# Tracing a minibinder's interface with a thioesterase

The starting design was a 90-residue helical minibinder, modelled against strands, loops and a helix of a thioesterase from Lichenibacterium ramalinae. All structures and binding outcomes here were computed, not measured.

Target sequence: MIAEGDISLTRAEYDLLIRGHTWIRSVDPYASLSRGWSGIFVDMLEALDLAMTEIAVERPGSHVRVIEFTTKSKFGSMRVYCGLAGVSGPPDGVWRLLRAIIDRAEERSALTCERCGAPGRLREVDEWLMTLCDAHATLEERP

Starting binder: DKLEKLLKDLKFGKFENSKEHKIFKKEYKEHMKILREYLKKKSPELYEKLEEIYKNRDYKEIKNFLYDLLFIAKDDEEIYNLIKKIIYLF

Predicted starting complex, target first:
Amino acid sequence: MIAEGDISLTRAEYDLLIRGHTWIRSVDPYASLSRGWSGIFVDMLEALDLAMTEIAVERPGSHVRVIEFTTKSKFGSMRVYCGLAGVSGPPDGVWRLLRAIIDRAEERSALTCERCGAPGRLREVDEWLMTLCDAHATLEERP
Amino acid sequence: DKLEKLLKDLKFGKFENSKEHKIFKKEYKEHMKILREYLKKKSPELYEKLEEIYKNRDYKEIKNFLYDLLFIAKDDEEIYNLIKKIIYLF
């Protein structure tokens, strides 16, 4: 049996990646991130940092912030869910900007081995969907 | 019909027997029935937009529309929580 830390970041590792992104006010305690997607996740957070800086300049009085933040695996890709405060309502450009950044990261993850970060493709392993490179697909499919 | 087309668009067609396909199919069907009934009453315009998005089978457009609906349903806790549950299926 493979330990959770061998497949996904530990809670401490995950918390370290999001430390310093102070615009995130609440993180789901059950959030998880496959190790091979760590680089995509970091790139996404850096893009979100820039977006939040621009939003603060454009909407100084609204105090836009993320009050719900979770990450998980689904359909062989990274899924990131955010809840925002400080926005007026749909169609709010802030929602659209942040959604586009997140969507791009999720799309990148669908082509990236979730174990190691090499190029991968969608596979079914033990009735679950995973994106894996050939090497890790072989390892996952052996008893 | 619309659910089956969405499942194909989410790349479940190749993996019909996966647990993710089965879970999504069951829960999405249950929750979307309630949401559609709400939209028919609340805003026929939004109901028609939802139907149009499904015809195009772009699951990202469906998910983004659901995020927009969170603001519309902000004063209805039951529907707000339902929309979040649907979003979390994607």
């Amino acid at each position: 049996m493979i330990a959770e830390g061998d497949i996904s970041l530990t809670r401490a590792e995950y918390d370290l990646l999001i430390r310093g992104h102070t615009w995130i006010r609440s993180v789901d305690p059950y959030a998880s991130l496959s190790r091979g997607w760590s680089g995509i996740f970091v790139d996404m957070l850096e893009a979100l940092d820039l977006a939040m800086t621009e939003i603060a300049v454009e909407r100084p009085g609204s105090h836009v912030r993320v009050i719900e933040f979770t990450t998980k695996s689904k359909f062989g890709s990274m899924r990131v869910y955010c809840g925002l405060a400080g926005v007026s309502g749909p169609p709010d450009g802030v929602w659209r900007l942040l959604r586009a950044i997140i969507d791009r990261a999720e799309e990148r993850s669908a082509l990236t081995c979730e174990r190691c970060g090499a190029p991968g493709r969608l596979r079914e392993v033990d009735e679950w969907l995973m994106t894996l490179c050939d090497a890790h697909a072989t390892l996952e499919e052996r008893p | 019909d619309k659910l089956e087309k969405l499942l194909k668009d989410l790349k479940f067609g190749k993996f019909e027997n996966s647990k993710e396909h089965k879970i999504f199919k069951k829960e999405y069907k249950e929750h979307m029935k309630i949401l559609r009934e709400y939209l028919k009453k609340k805003s026929p315009e939004l109901y028609e937009k939802l139907e149009e998005i499904y015809k195009n089978r772009d699951y990202k457009e469906i998910k983004n529309f659901l995020y927009d609906l969170l603001f519309i349903a902000k004063d209805d806790e039951e529907i707000y929580n339902l929309i979040k549950k649907i979003i979390y299926l994607f």

The binder rested on three patches. Its F12–S18 loop and helix 2 gathered around target F75, W128 and L129. Helix 4 ran from the target's P90 loop past W95 and R99 to E107, while helix 5 and the tail met target E68, K72, R79 and Y81. Every mutation below is in the binder, and the baseline means the best design at that point.

## Trial 1: S18D, K63L, F71K

Binder S18 touched target L129, K63 paired with target E106, and F71 lay against target V87, G89, P90 and W95. Predicted binding showed a large loss relative to the baseline, and no reliable pose emerged. Putting a charge on that nonpolar patch may have contributed.

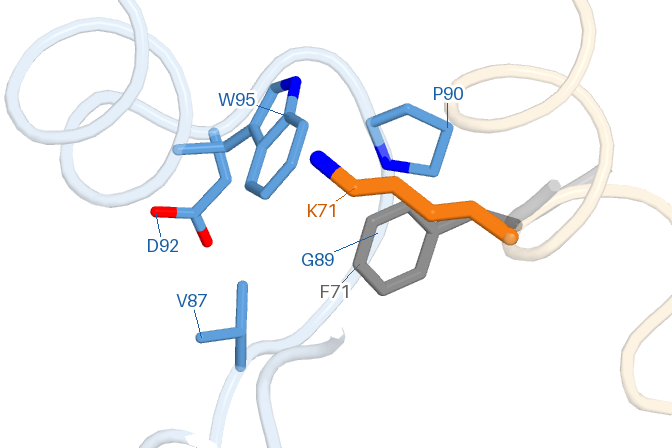
F71K beside target V87, P90 and W95, with the old side chain gray, the new one orange and target residues blue. Each close-up shows one of several predicted models, with close polar atoms joined by dashes; the text follows the consensus of the predictions, so the two can differ.

## Trial 2: E20D, L89F, F90Q

Binder E20 hydrogen-bonded to the backbone of target F75 and L129, L89 grazed target K74 and F75, and F90's backbone bonded to target R79. The mutations greatly diminished modelled binding, leaving the placement uncertain. Aspartate keeps the charge but may be too short to bridge those backbone groups.

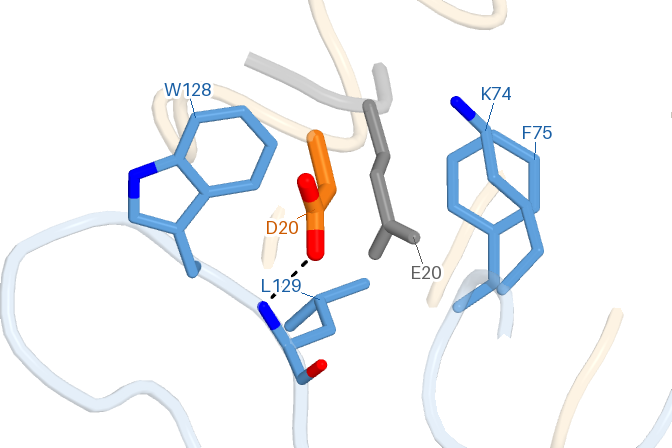
E20D near target F75, W128 and L129.

## Trial 3: N64M, Y67S, L89F

Binder Y67 leaned on target W95 and R99, while N64 and L89 made only glancing contacts. In silico, affinity declined steeply. No convincing complex formed, perhaps because serine cannot cover the surface an aromatic ring does.

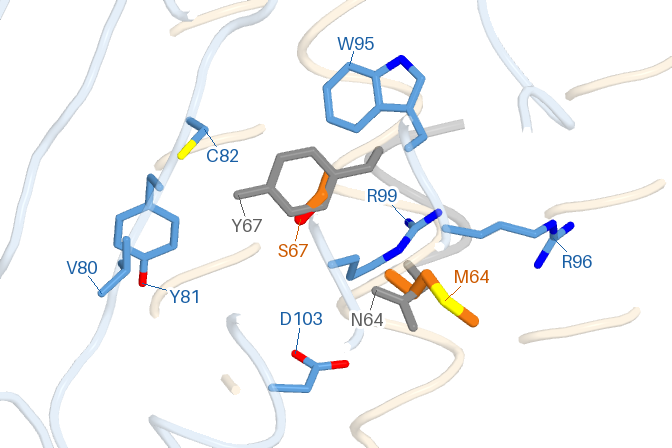
Y67S and N64M near target W95 and R99.

## Trial 4: F12I, K19R, E20K

Binder F12 and E20 both contacted target F75 and L129, and K19 bonded to target E127, backbone to backbone. The result was a looser predicted binder. I12 kept only target F75, R19 scarcely reached target E127, and K20 touched target F75 and W128 without glutamate's hydrogen bonds. Losing these polar anchors probably loosened the patch.

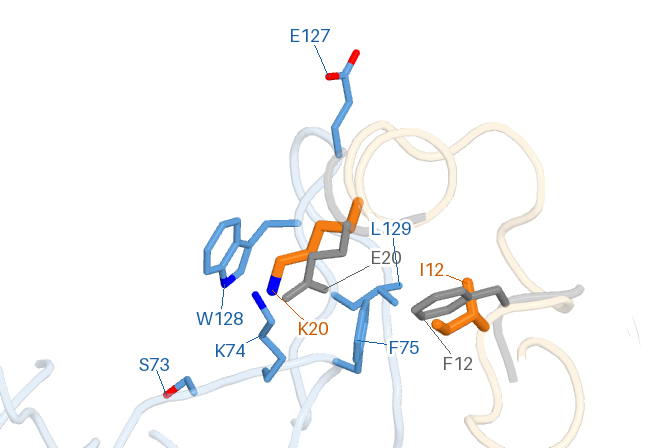
E20K and F12I around target F75, W128 and L129.

## Trial 5: N17Q, E20R

Binder N17 had no stable partner, whereas E20 bridged target F75 and L129. This variant was predicted to bind less tightly than the baseline. R20 retained only target W128, and neighbouring K19 lost its bond to target E127. Arginine cannot accept hydrogen bonds as a carboxylate does, a likely cause.

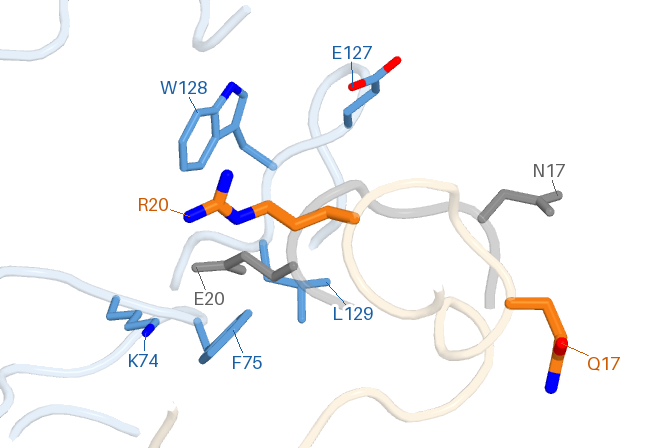
E20R and N17Q with target F75, E127 and W128.

## Trial 6: S18Y, E20W

Binder S18 and E20 both sat against target L129. Computed binding fell far below the baseline, with no dependable pose. Two bulky rings may have crowded this patch while removing the glutamate's bonds.

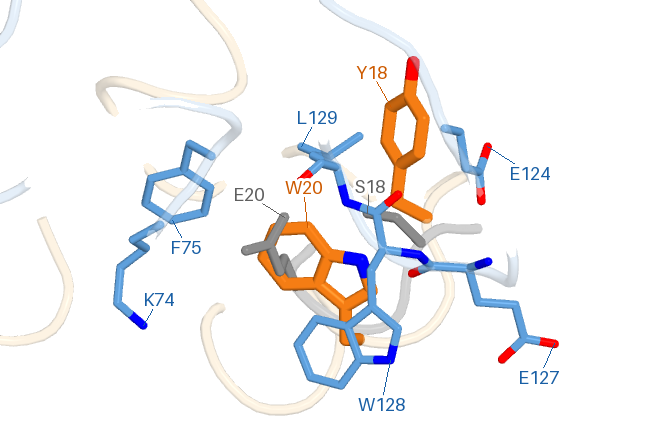
E20W and S18Y, laid onto the earlier pose, near target F75, W128 and L129.

## Trial 7: F71L, Y88E

Binder F71 covered the target's P90 loop, and Y88 touched target Y81 while its backbone bonded to target K72. Predicted binding was essentially unaffected, and the baseline stayed. L71 touched only target V87, and E88 kept only the backbone bond. Neither ring seemed indispensable, although a new salt bridge from binder D68 to target R99 may have compensated.

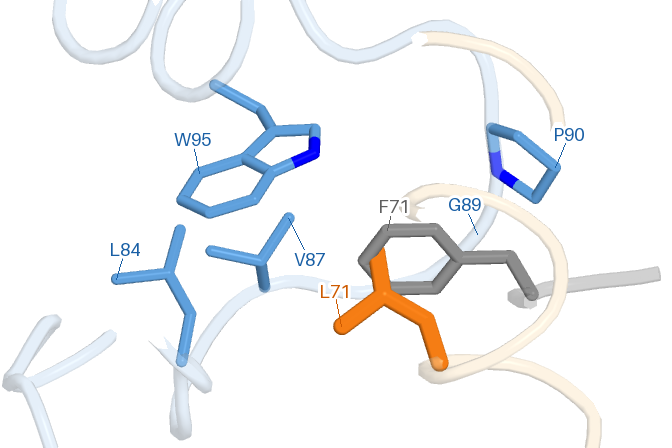
F71L beside target V87, P90 and W95.

## Trial 8: I23M, I87L, F90E

Binder I23 brushed target W128, I87 rested on target Y81, and F90's backbone held target R79. Computed affinity dropped sharply, and the binder could not be placed reliably. Altered shape at position 87 or extra charge at the tail could have been responsible.

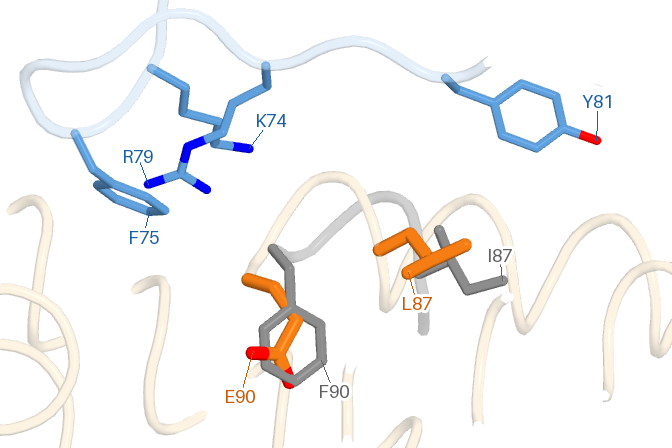
F90E and I87L near target R79 and Y81.

## Trial 9: N17A, K19L, L70Y

Of these binder residues, only K19 had steady contacts, with target E127 and W128. The variant was a looser binder in the model. L19 preserved those contacts, and A17 and Y70 made none. Binder K60 stopped packing against target E107, but the contacts offered little explanation.

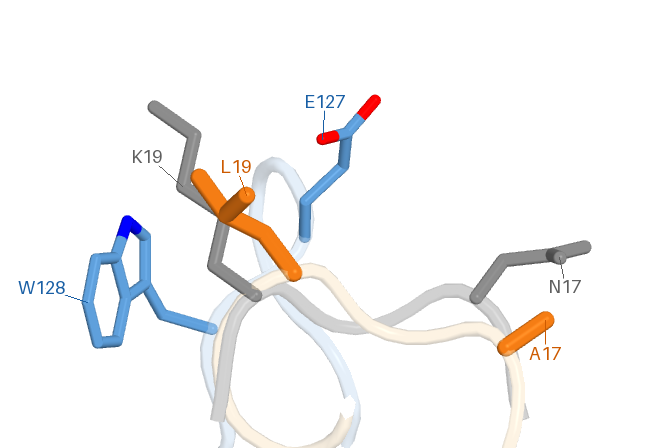
K19L and N17A with target E127 and W128.

## Trial 10: Y59L, L70K, Y88M

Binder Y59 and L70 lacked lasting contacts, while Y88 met target K72 and Y81. The variant was predicted to bind more tightly and became the baseline. M88 lay against both target residues, its backbone bond now going to Y81, and K70 skimmed target E68, C82 and G83. Binder Y80 gained a hydrogen bond to target E68, and binder L10 reached target F75. Flexible methionine may have let helix 5 settle better, though its effect was not isolated.

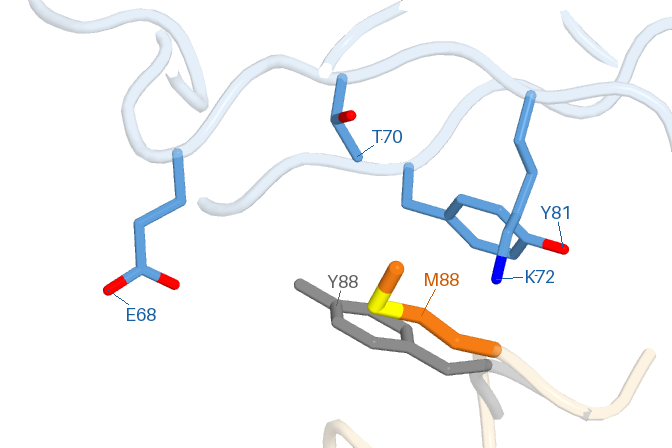
Y88M beside target K72 and Y81.

## Trial 11: F15E, K60S, M88D

Binder F15 covered target L122, R123, E124 and L129, K60 grazed target D103 and E107, and M88 engaged target K72 and Y81. The prediction was a large loss of binding, without a trustworthy pose. Carboxylates were probably poor substitutes for two hydrophobic contacts, especially beside target E124.

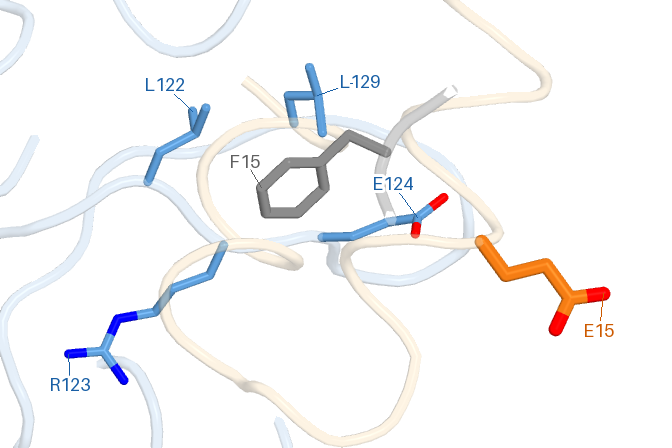
F15E, laid onto the earlier pose, against target L122, E124 and L129.

## Trial 12: L3V, L10M, K19N

Binder L3 had no regular partner, L10 touched target F75, and K19 met target E127 and W128. Modelled binding was enhanced, and all three mutations were carried forward. M10 and N19 kept the old contacts. Binder F12 regained target F75, K22 paired with target E127, and M88 added a backbone bond to target K74, suggesting an indirect benefit.

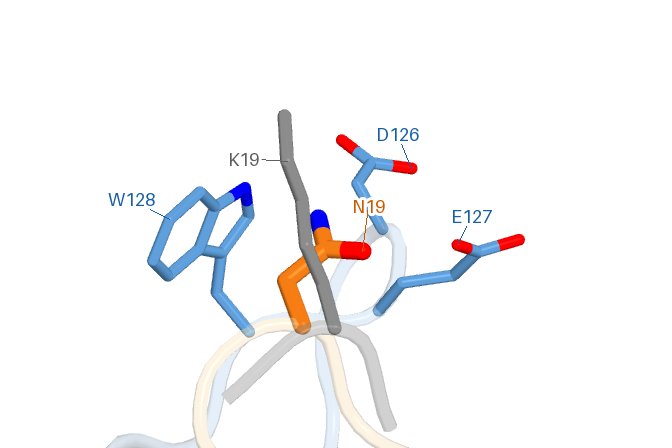
K19N beside target E127 and W128.

## Trial 13: Y54I, L59Y

Neither binder position had a steady target contact, and L59Y restored the original tyrosine. In silico, affinity improved, making this the baseline. The new side chains also stayed off the target, and binder K22 lost its salt bridge to target E127, so the contacts did not explain the gain.

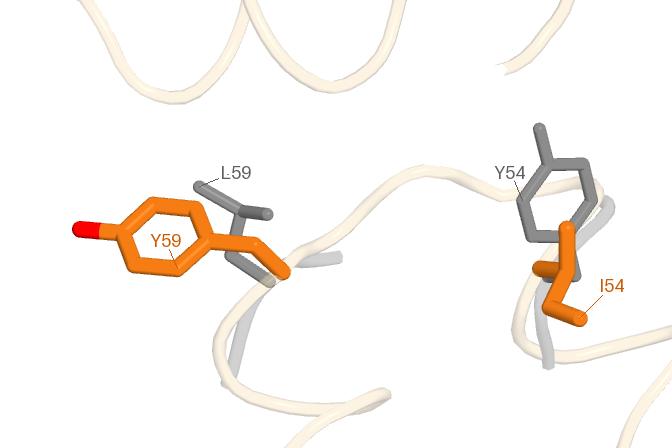
Y54I and L59Y, with no target residue close enough to draw.

## Trial 14: H21Y, D68W, F90Q

Binder H21 brushed target F75, D68 touched target P90, and F90 bonded to target R79. The result was a far looser predicted binder. W68 spread over target P90 and P91, and Q90 kept the backbone bond. However, Y21 made no stable contact and binder N19 lost its bond to target E127, so helix 2 may have been disturbed.

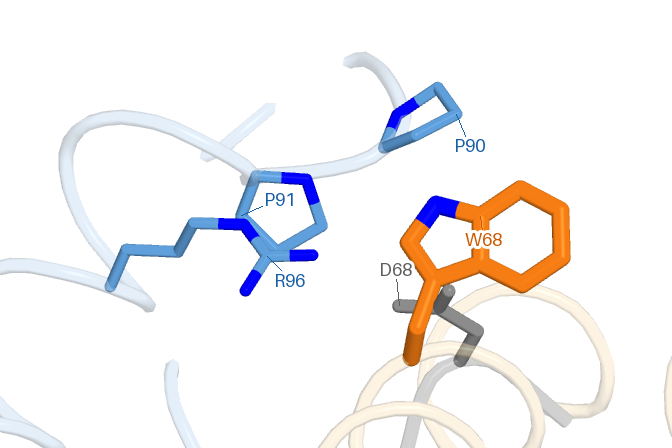
D68W near target P90, P91 and R96.

## Trial 15: L7F, F15I, F90L

Binder L7 touched target F75, F15 covered target L122, E124 and L129, and F90 held target R79. The variant was predicted to bind much less tightly. All those contacts survived, leaving the loss largely unexplained, although binder K63 now approached the like-charged target R79.

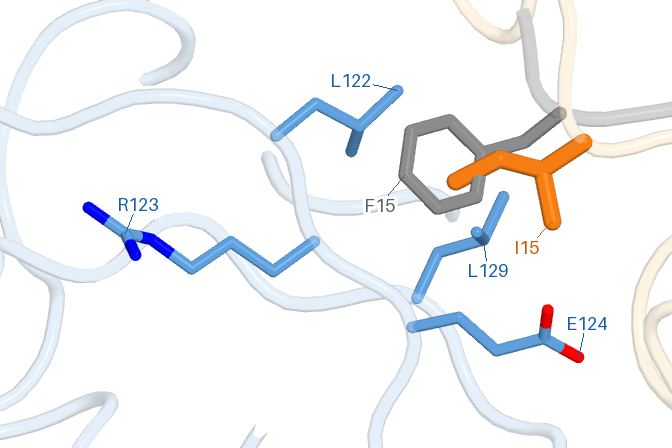
F15I against target L122, R123, E124 and L129.

## Trial 16: E20I, Y80R

Binder E20 bridged the target backbone at F75 and L129, and Y80 hydrogen-bonded to target E68. Computed binding suffered a large loss. I20 touched both of those partners but could not hydrogen-bond, a plausible cause. R80 formed a salt bridge with target E68, while binder K84 lost its own.

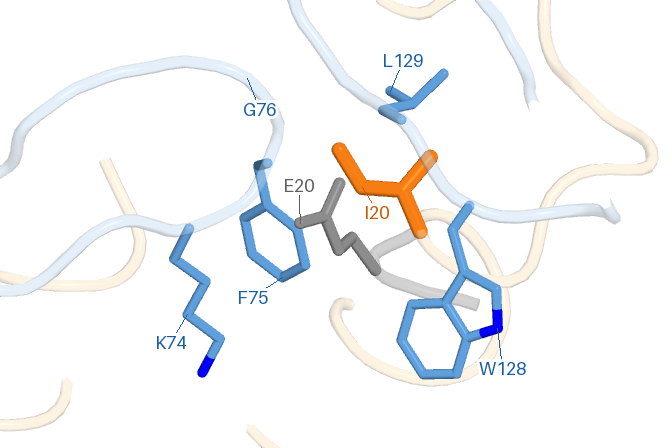
E20I beside target F75, W128 and L129.

## Trial 17: F12I, K63W, D68Y

Binder F12 contacted target F75, L122 and L129, K63 paired with target E106, and D68 touched target P90. Predicted binding was greatly diminished. I12 lost target L122, W63 lay on target Y81, and Y68 had no steady partner. Binder Y67 also lost its bond to target R99, suggesting that helix 4 had shifted.

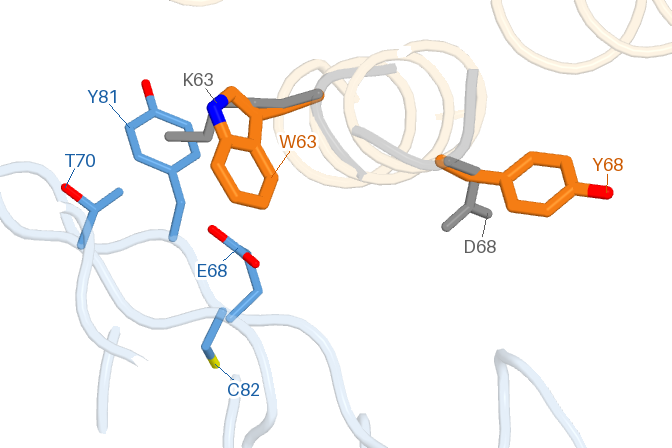
K63W and D68Y with target E68, T70 and Y81, the old binder laid onto the new pose.

## Trial 18: E20I, Y67L, D68M

Binder E20 bonded to target F75 and L129, Y67 engaged target W95 and R99, and D68 met target P90. Modelled affinity declined steeply, and no credible pose remained. Removing hydrogen bonds from two patches at once was probably too costly.

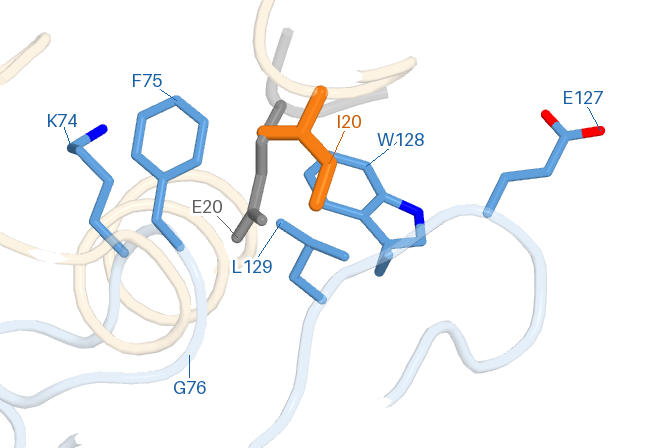
E20I, laid onto the earlier pose, near target F75, W128 and L129.

## The final design and what the target wants

The best design came from trial 13, carrying L3V, L10M, K19N, Y54I, L70K and Y88M. Its interface was confidently modelled, and its predicted binding was far better than the starting design's.

Final binder: DKVEKLLKDMKFGKFENSNEHKIFKKEYKEHMKILREYLKKKSPELYEKLEEIIKNRDYKEIKNFLYDLKFIAKDDEEIYNLIKKIIMLF

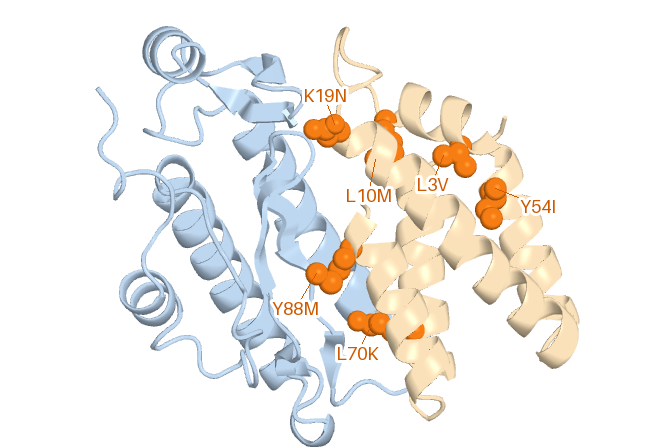
The final complex, with the target pale blue, the binder pale orange and side chains that differ from the start as orange spheres.

Because mutations always came in groups, preferences at single positions are inferences. The predictions most consistently favored glutamate at binder position 20, reaching the backbone of target F75 and L129. Every variant with a shorter, positive or hydrophobic replacement fared worse. Around it, they favored aromatic binder F12 and F15 and a small residue at 18, with L7, I23 and F24 adding hydrophobic cover and N19 bonding through its backbone to target E127.

On helix 4, the favored designs kept binder K63 opposite target E106, Y67 against target W95 and R99, and a hydrophobic residue at 71 by target V87. On helix 5, they placed I87 and M88 on target Y81, with polar Y80 and K84 at target E68. The predictions argued against acid at binder position 15, large hydrophobic groups at 63 or 68, and replacing F90, even where its backbone bond to target R79 survived.